# Tuning a minibinder against Brachyspira bacteriohemerythrin

Target sequence: MDWSESYNTNNEHIDEQHKKLLNFINDIYSAIYEEDEDRVKNVFNMTLDYTKYHFADEEKLQKENADRYKKIKEHFEQHRSFENLVSKKISELNTSNNWKNTALDMANILSKWLIQHIGVWDKEFVKIAGI

Starting binder, 92 residues: NKKKLKKLYKKFKKILKRLEKLVEDSEDEDAIDLANKVSDSKFELGNIELDSPEFKFIMEIYLLQLIIMTKNISKKIQKELFKIHKDLKKIQ

This is the structural model for those sequences.
Amino acid sequence: MDWSESYNTNNEHIDEQHKKLLNFINDIYSAIYEEDEDRVKNVFNMTLDYTKYHFADEEKLQKENADRYKKIKEHFEQHRSFENLVSKKISELNTSNNWKNTALDMANILSKWLIQHIGVWDKEFVKIAGI
Amino acid sequence: NKKKLKKLYKKFKKILKRLEKLVEDSEDEDAIDLANKVSDSKFELGNIELDSPEFKFIMEIYLLQLIIMTKNISKKIQKELFKIHKDLKKIQ
């Protein structure tokens, strides 16, 4: 999947981190296509680690702009919910008899969540905060 | 670009029908998984407006999954899915 200008929040820092998340997702699809189960598991763990880093960095920006951005609580809840979902799916992947179908399902969830979250939450944050 | 997307989606739906027929009575696990994915794609895309921002993105996700899942089932259909994916990426 290629980056689209329609995904830009127009904050260069945030957009660079979102591009990196999309690159992790593309690596997951590539690893599944190559049928490399160990690489799939490794890239999912790296994606979760980067996701936690990205959310922590974004949440710091949100707190610094709390005078303008009033949806911080709800936005943090979206981040925690997603982290928990990915962690649960990684655990399922490690115990699954059908790792390939499980991994495809996980990649689908990650892809949909990322683009929907950017479109609904991150674009609004950047616009309201003026950053 | 709505006209291009509508035409491309029509081609994709024809491929989905061919996949359904190809795996219709198979007891093979990979064929069953493919049939389920075809059904999921029809349901989800059928509930999204063609002109919505998310339609192209969701269609791309299903194309990628079906390209992977057809690798060892039909190379002919996989190549057609790759062509649709390439053309989809050209639509802004």
């Amino acid at each position: 999947m290629d980056w689209s200008e329609s995904y830009n929040t127009n904050n260069e820092h945030i957009d660079e981190q979102h591009k990196k998340l999309l690159n992790f997702i593309n690596d997951i699809y590539s690893a599944i296509y190559e049928e490399d189960e160990d690489r799939v598991k490794n890239v999912f763990n790296m994606t979760l680690d980067y996701t936690k880093y990205h959310f922590a960095d974004e949440e710091k920006l949100q707190k610094e702009n709390a005078d303008r951005y009033k949806k911080i609580k709800e936005h943090f809840e979206q981040h925690r919910s997603f982290e928990n979902l990915v962690s649960k799916k990684i655990s399922e992947l490690n115990t699954s008899n059908n790792w390939k179908n499980t991994a495809l399902d996980m990649a689908n969830i990650l892809s949909k969540w990322l683009i929907q979250h950017i479109g609904v939450w991150d674009k609004e944050f950047v616009k309201i905060a003026g950053i | 670009n709505k006209k291009k997307l509508k035409k491309l989606y029509k081609k994709f739906k024809k491929i989905l029908k061919r996949l359904e027929k190809l795996v219709e009575d198979s007891e093979d696990e990979d064929a069953i998984d493919l049939a389920n994915k075809v059904s999921d794609s029809k349901f989800e895309l059928g509930n999204i407006e063609l002109d919505s921002p998310e339609f192209k993105f969701i269609m791309e996700i299903y194309l990628l999954q079906l390209i992977i899942m057809t690798k060892n089932i039909s190379k002919k259909i996989q190549k057609e899915l790759f062509k649709i994916h390439k053309d989809l990426k050209k639509i802004q």

The site on bacteriohemerythrin comprised its N-terminus, the stretch from Tyr29 to Glu35, and the largely helical region from Asn98 to Gln116. The binder laid helix 3 across this surface, with polar contacts from helices 2 and 4.

All structures and binding effects here were computed, and only experiments could confirm them. Each trial mutated the best binder so far, called the parent sequence, and was compared with it.

## Trial 1

Phe57Gln and Glu60Asp changed helix 3, where Phe57 lay against target Met1, Ser111, Lys112 and Ile115, and Glu60 touched Met1. The pair was predicted to be harmful. Gln57 hydrogen-bonded to target Ser6 and touched Tyr7 and Ile115, while Asp60 stayed on Met1. The new bond probably could not repay the loss of the broad aromatic surface.

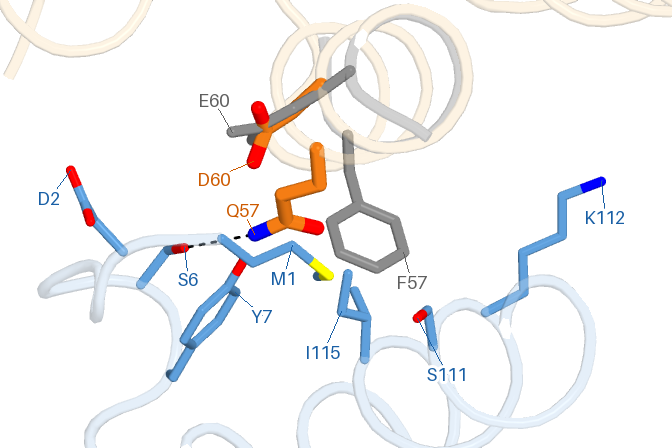
Phe57Gln and Glu60Asp near target Met1, Ser6 and Ile115, with old side chains gray, new ones orange and target residues blue. Each close-up shows one of several predicted models, with close polar atoms joined by dashes; a bond that most other predictions lack is treated as absent in the text.

## Trial 2

Phe57Gln removed the same ring, now alongside Glu49Ser, at a loop position without a lasting target contact. The prediction was again damaging. Gln57 repeated its contacts and Ser49 made none, pointing to the lost ring as the shared cause.

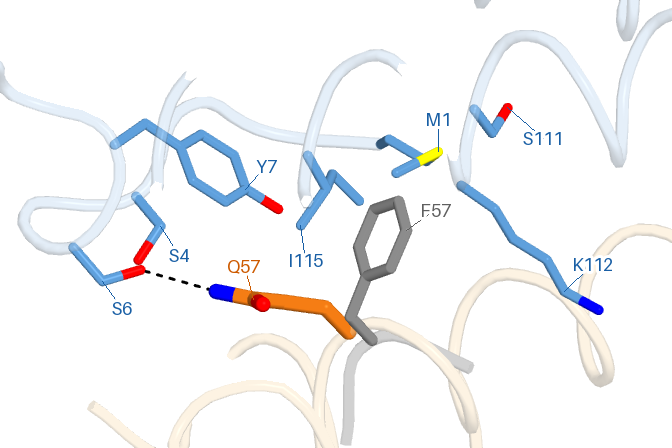
Phe57Gln among target Ser6, Tyr7 and Ile115.

## Trial 3

Leu64Glu and Gln65Glu put acids midway along helix 3, where Leu64 touched target Met1 and Tyr29, and Gln65 touched Asn108. They were predicted to be harmless but brought no gain. Both glutamates kept those partners, adding hydrogen bonds to the Met1 backbone and Asn108, respectively. These may have offset the cost of partly burying charge.

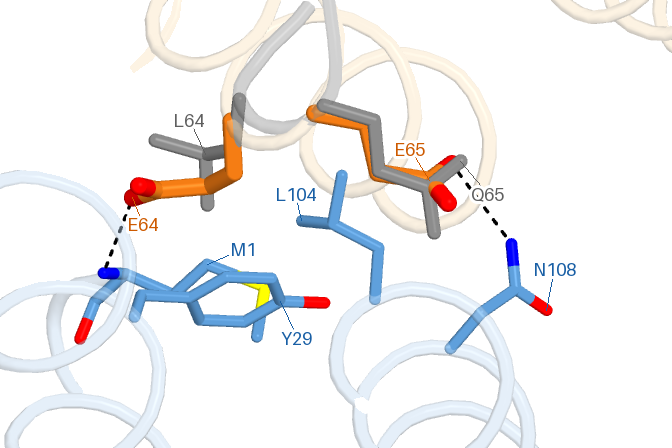
Leu64Glu and Gln65Glu with target Met1, Tyr29 and Asn108.

## Trial 4

Glu54Leu replaced a helix 3 residue with no steady partner, and Asn72His a loop residue hydrogen-bonded to target Glu35. Predicted to be helpful, both entered the parent sequence. His72 kept the bond and also rested against Glu35, while Leu54 grazed target Ile115. Either small addition of contact surface could have contributed.

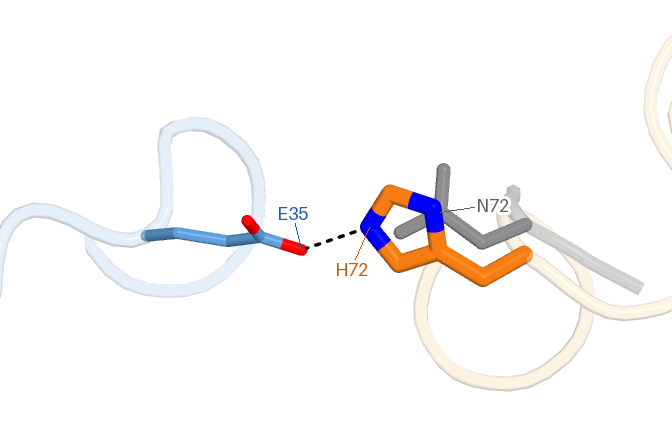
Asn72His beside target Glu35.

## Trial 5

Glu60Asp and Leu64Met altered residues that both touched target Met1, with Leu64 also reaching Tyr29. The modelled effect was harmful. Those contacts survived, and binder Lys37 gained a salt bridge to target Asp105, so the contacts did not explain the decline.

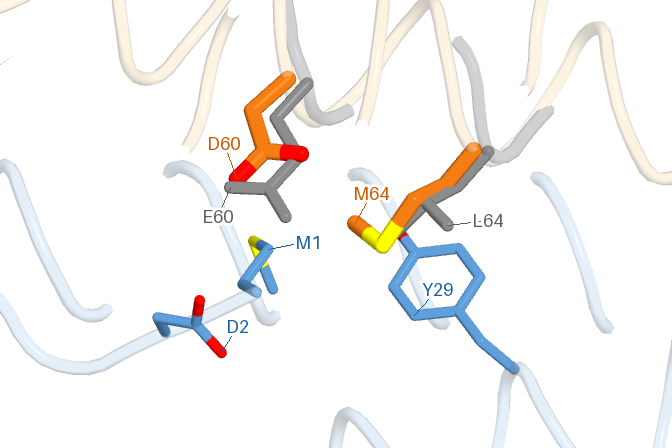
Leu64Met and Glu60Asp near target Met1, Asp2 and Tyr29.

## Trial 6

Ile58Glu and Leu64Glu exchanged nonpolar side chains for acids. Ile58 had leaned on target Lys112, and Leu64 on Met1 and Tyr29. This was predicted to be severely damaging. Glu64 bonded to the Met1 backbone again. Glu58 formed a salt bridge with Lys112, but binder Glu44 lost its own, and Phe57 left target Tyr7. Since Glu64 had been tolerated in trial 3, suspicion fell on Glu58, which may have competed with Glu44 while removing nonpolar surface.

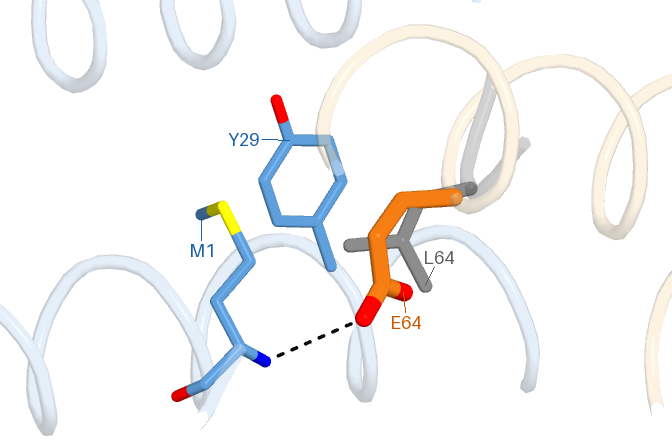
Leu64Glu beside target Met1 and Tyr29.

## Trial 7

Glu29Asp shortened a helix 2 residue that brushed target Asn98, while Phe57Met replaced the ring lying against target Met1, Tyr7, Ser111 and Ile115. Together they were predicted to be harmful. Asp29 had no stable partner and Met57 retained only Ile115, suggesting that a flexible hydrophobic chain could not fill the ring's space.

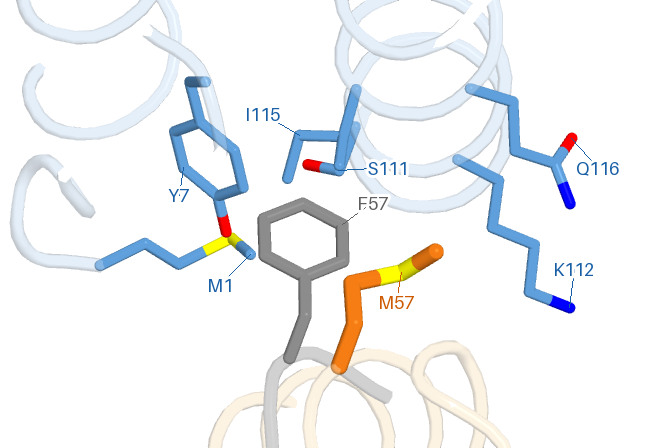
Phe57Met among target Met1, Tyr7, Ser111 and Ile115.

## Trial 8

Asp33Asn neutralized a helix 2 residue in faint contact with target Asn98 and Asn101, and His72Val replaced the partner of target Glu35. The mutations were predicted to be tolerated, leaving the parent sequence in place. Asn33 kept its faint contacts while Val72 lost Glu35, so that loop bond appeared dispensable.

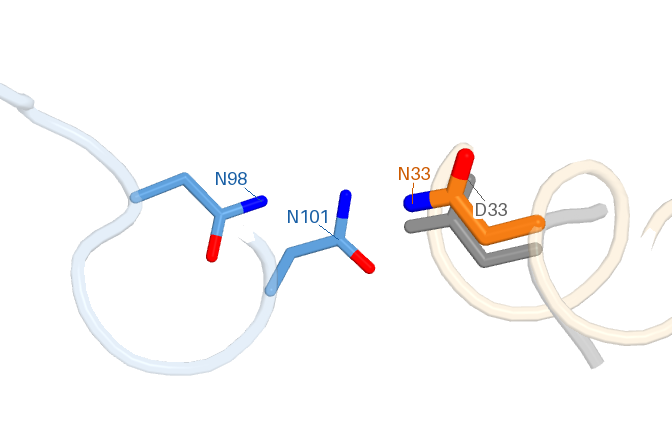
Asp33Asn near target Asn98 and Asn101.

## Trial 9

Glu60Asp and His72Tyr changed the residues touching target Met1 and Glu35, respectively. The computed effect was neutral. Asp60 still met Met1, and Tyr72 reproduced the histidine's contacts, hydrogen bond included. The loop seemed to accommodate quite different shapes.

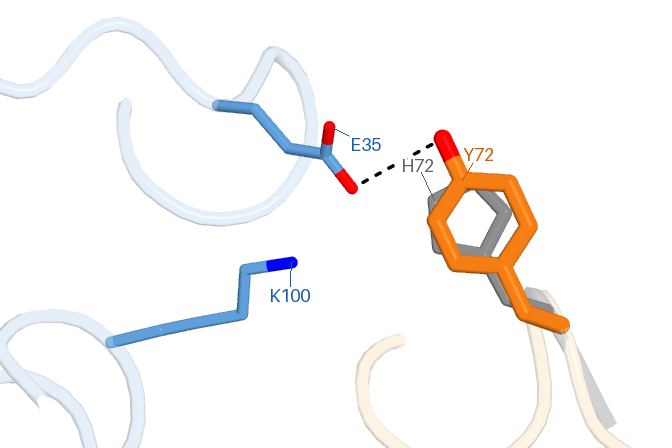
His72Tyr near target Glu35 and Lys100.

## Trial 10

Gln65Leu and Lys71Leu made helix 3 more hydrophobic. Gln65 had touched target Leu104 and hydrogen-bonded to Asn108, while Lys71 lay against target Tyr33 and bonded to its backbone. The pair was predicted to be very harmful. Leu65 touched target Tyr29, Leu104 and Asn108, but Leu71 only skimmed Glu35. Leucine side chains cannot hydrogen-bond, a plausible cause at either position.

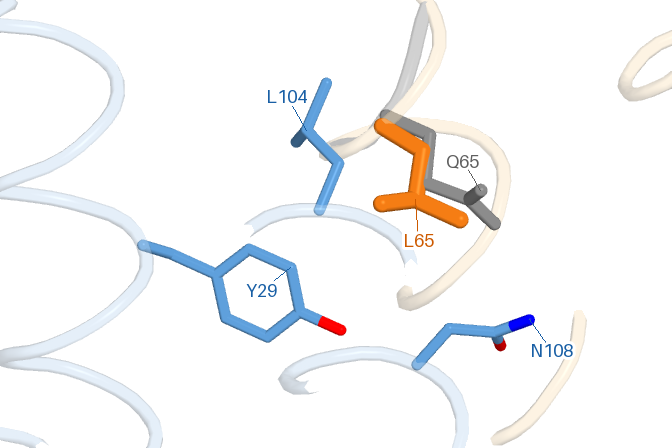
Gln65Leu among target Tyr29, Leu104 and Asn108.

## Trial 11

Asp30Leu changed a helix 2 residue lacking a steady target contact, and Leu64Phe enlarged the side chain against target Met1 and Tyr29. They were predicted to be damaging. Leu30 found no partner and Phe64 kept both, but binder Met69 lost target Leu104. The bulkier ring may have shifted the helix, though it was not tested alone.

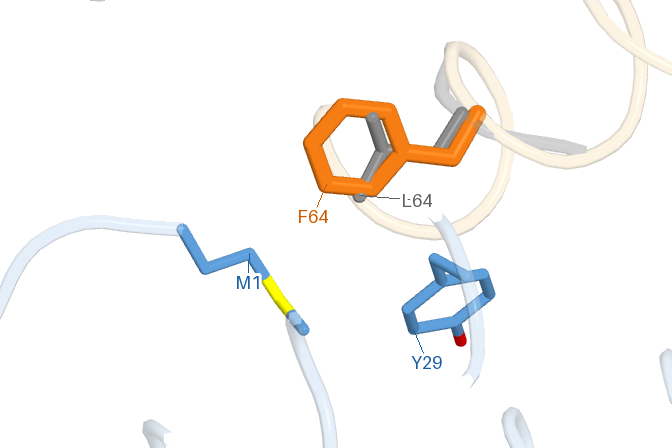
Leu64Phe beside target Met1 and Tyr29.

## Trial 12

Phe57Tyr added a hydroxyl to the ring beside target Ser111, and Lys71Phe replaced the amine bonded to the target's Tyr33 backbone. The predicted result was harmful. Tyr57 kept the ring's contacts and bonded to the Ser111 backbone, whereas Phe71 merely brushed target Glu35. As in trial 10, losing the hold on Tyr33 was a likely cost.

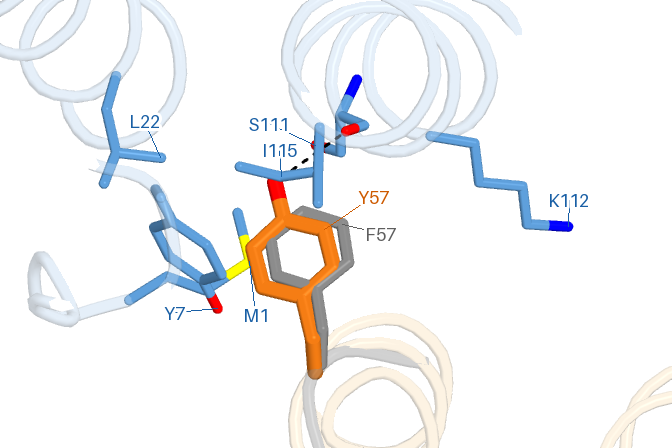
Phe57Tyr among target Met1, Tyr7, Ser111 and Ile115.

## Trial 13

Glu29Gln and Glu44Asp altered helix 2, where Glu29 grazed target Asn98 and Glu44 formed a salt bridge with Lys112. These were predicted to be harmless and were not carried forward. Gln29 lost its marginal contact, but Asp44 kept the bridge, suggesting that charge mattered more than length there.

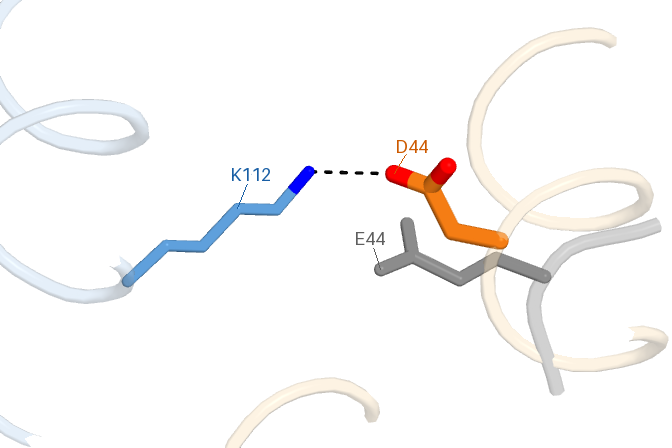
Glu44Asp beside target Lys112.

## Trial 14

Gln65Lys replaced the amide bonded to target Asn108, and Lys89Arg the helix 4 residue paired with target Asp2. This combination was predicted to be damaging. Arg89 kept its salt bridge. Lys65 gained one with target Asp105 but lost the Asn108 bond, perhaps suiting the site less because lysine's side chain cannot accept hydrogen bonds.

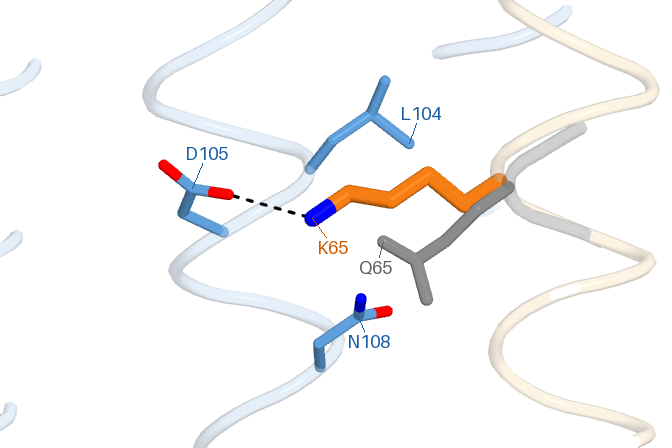
Gln65Lys with target Leu104, Asp105 and Asn108.

## Trial 15

Glu24Lys reversed a helix 1 charge outside the interface, and Glu60Asp shortened the acid touching target Met1. Both were predicted to be tolerated, without displacing the parent sequence. Lys24 made no contact and Asp60 kept Met1. With trial 9, this suggested that Phe57Gln and Leu64Met had caused the setbacks in trials 1 and 5.

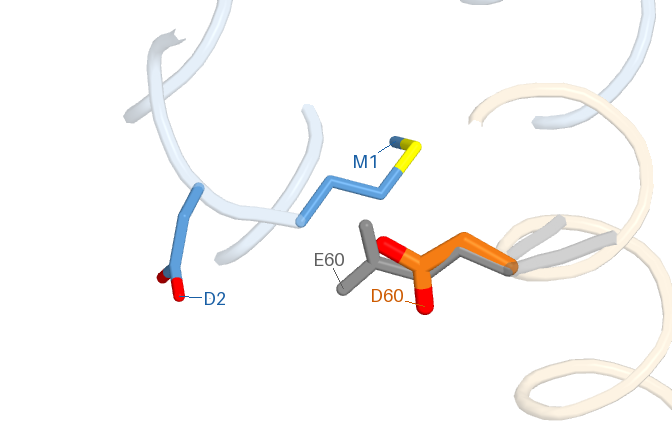
Glu60Asp near target Met1 and Asp2.

## Trial 16

Ile58Tyr and Met69Arg replaced helix 3 residues resting on target Lys112 and Leu104, respectively. The pair was predicted to be advantageous and joined the parent sequence. Both contacts persisted, while Tyr58 hydrogen-bonded to target Gln116 and Arg69 to Asn101. Binder Leu54, Phe57 and Tyr62 also settled against target Ile115, Leu22 and Lys112, respectively. Each new side chain offered a nonpolar body with a polar tip, a plausible benefit, though neither was isolated.

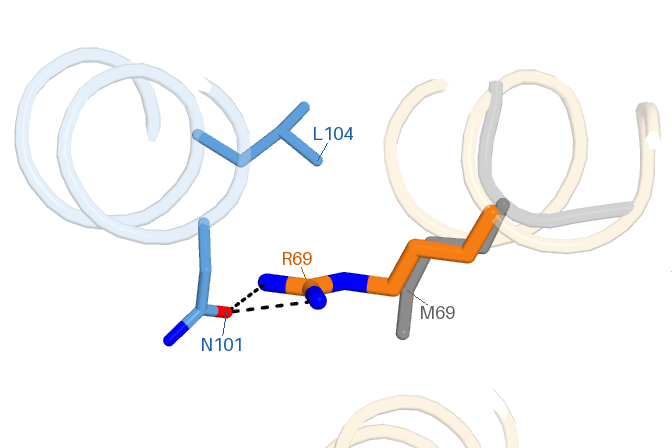
Met69Arg beside target Asn101 and Leu104.

## Trial 17

Phe57Met and Glu60Asp revisited the residues near target Met1, with the ring now also reaching Leu22. The prediction was harmful. Met57 held only target Tyr7 and Ile115, Asp60 skimmed Met1 and Asp2, and binder Leu54 lost Ile115. Reduced coverage at position 57 again seemed responsible.

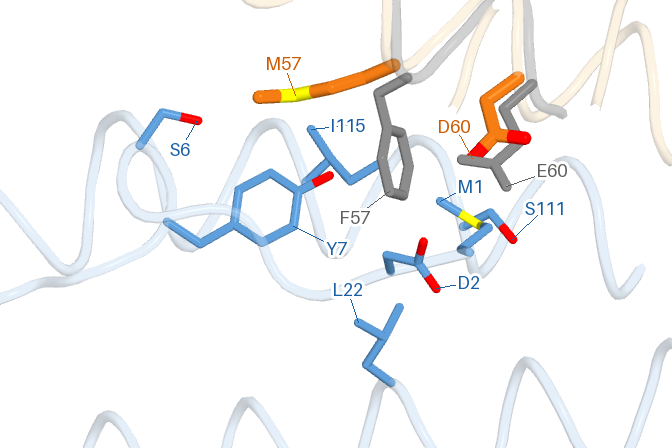
Phe57Met and Glu60Asp near target Met1, Tyr7, Leu22 and Ile115.

## Trial 18

Gln65Lys replaced a residue now hydrogen-bonded to target Tyr29 and the Leu104 backbone, while Ile67Thr changed one lightly touching target Tyr33. They were predicted to be damaging. Thr67 lost contact, and Lys65 traded those bonds for a salt bridge to target Asp105, apparently a poor exchange, as in trial 14.

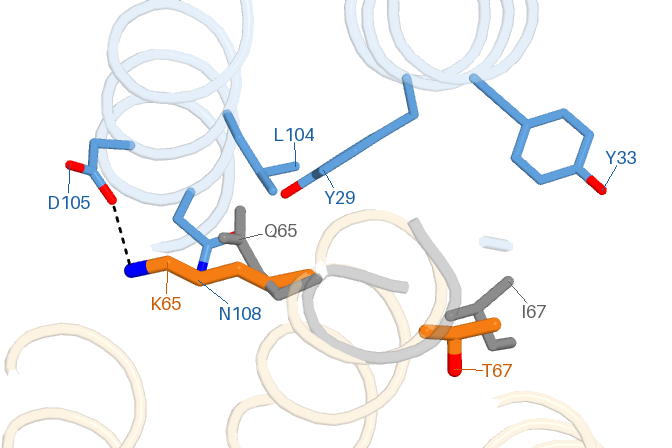
Gln65Lys and Ile67Thr near target Tyr29, Tyr33, Leu104 and Asp105.

## The final design and what the target favored

The best design came from trial 16 and carried Glu54Leu, Ile58Tyr, Met69Arg and Asn72His. It was predicted to be far better than the start, with a confidently modelled interface.

Final sequence: NKKKLKKLYKKFKKILKRLEKLVEDSEDEDAIDLANKVSDSKFELGNIELDSPLFKFYMEIYLLQLIIRTKHISKKIQKELFKIHKDLKKIQ

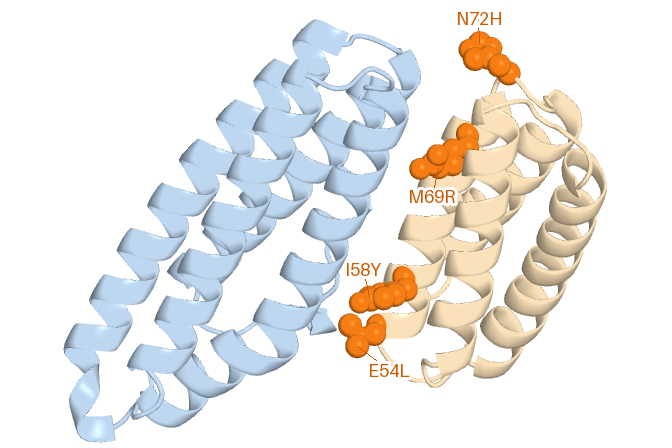
The final complex, with the target pale blue, the binder pale orange and mutated side chains as orange spheres.

The predictions favored a hydrophobic face on binder helix 3: Phe57 against target Met1, Tyr7, Leu22 and Ile115, Leu64 against Met1 and Tyr29, and the unvaried Ile61 and Ile68 alongside. Around it they favored hydrogen-bonding side chains: Tyr58 and Arg69 together, glutamine or possibly glutamate at 65, and Lys71 reaching the target's Tyr33 backbone. Either acid at binder position 44 suited target Lys112, while positions 60 and 72 were permissive.

They disfavored glutamine or methionine at binder position 57 and lysine at 65. With less certainty, because mutations came in pairs, they also disfavored an acid at 58, methionine or phenylalanine at 64, and hydrophobic replacements at 65 or 71. New polar bonds looked most useful when existing nonpolar contacts were preserved.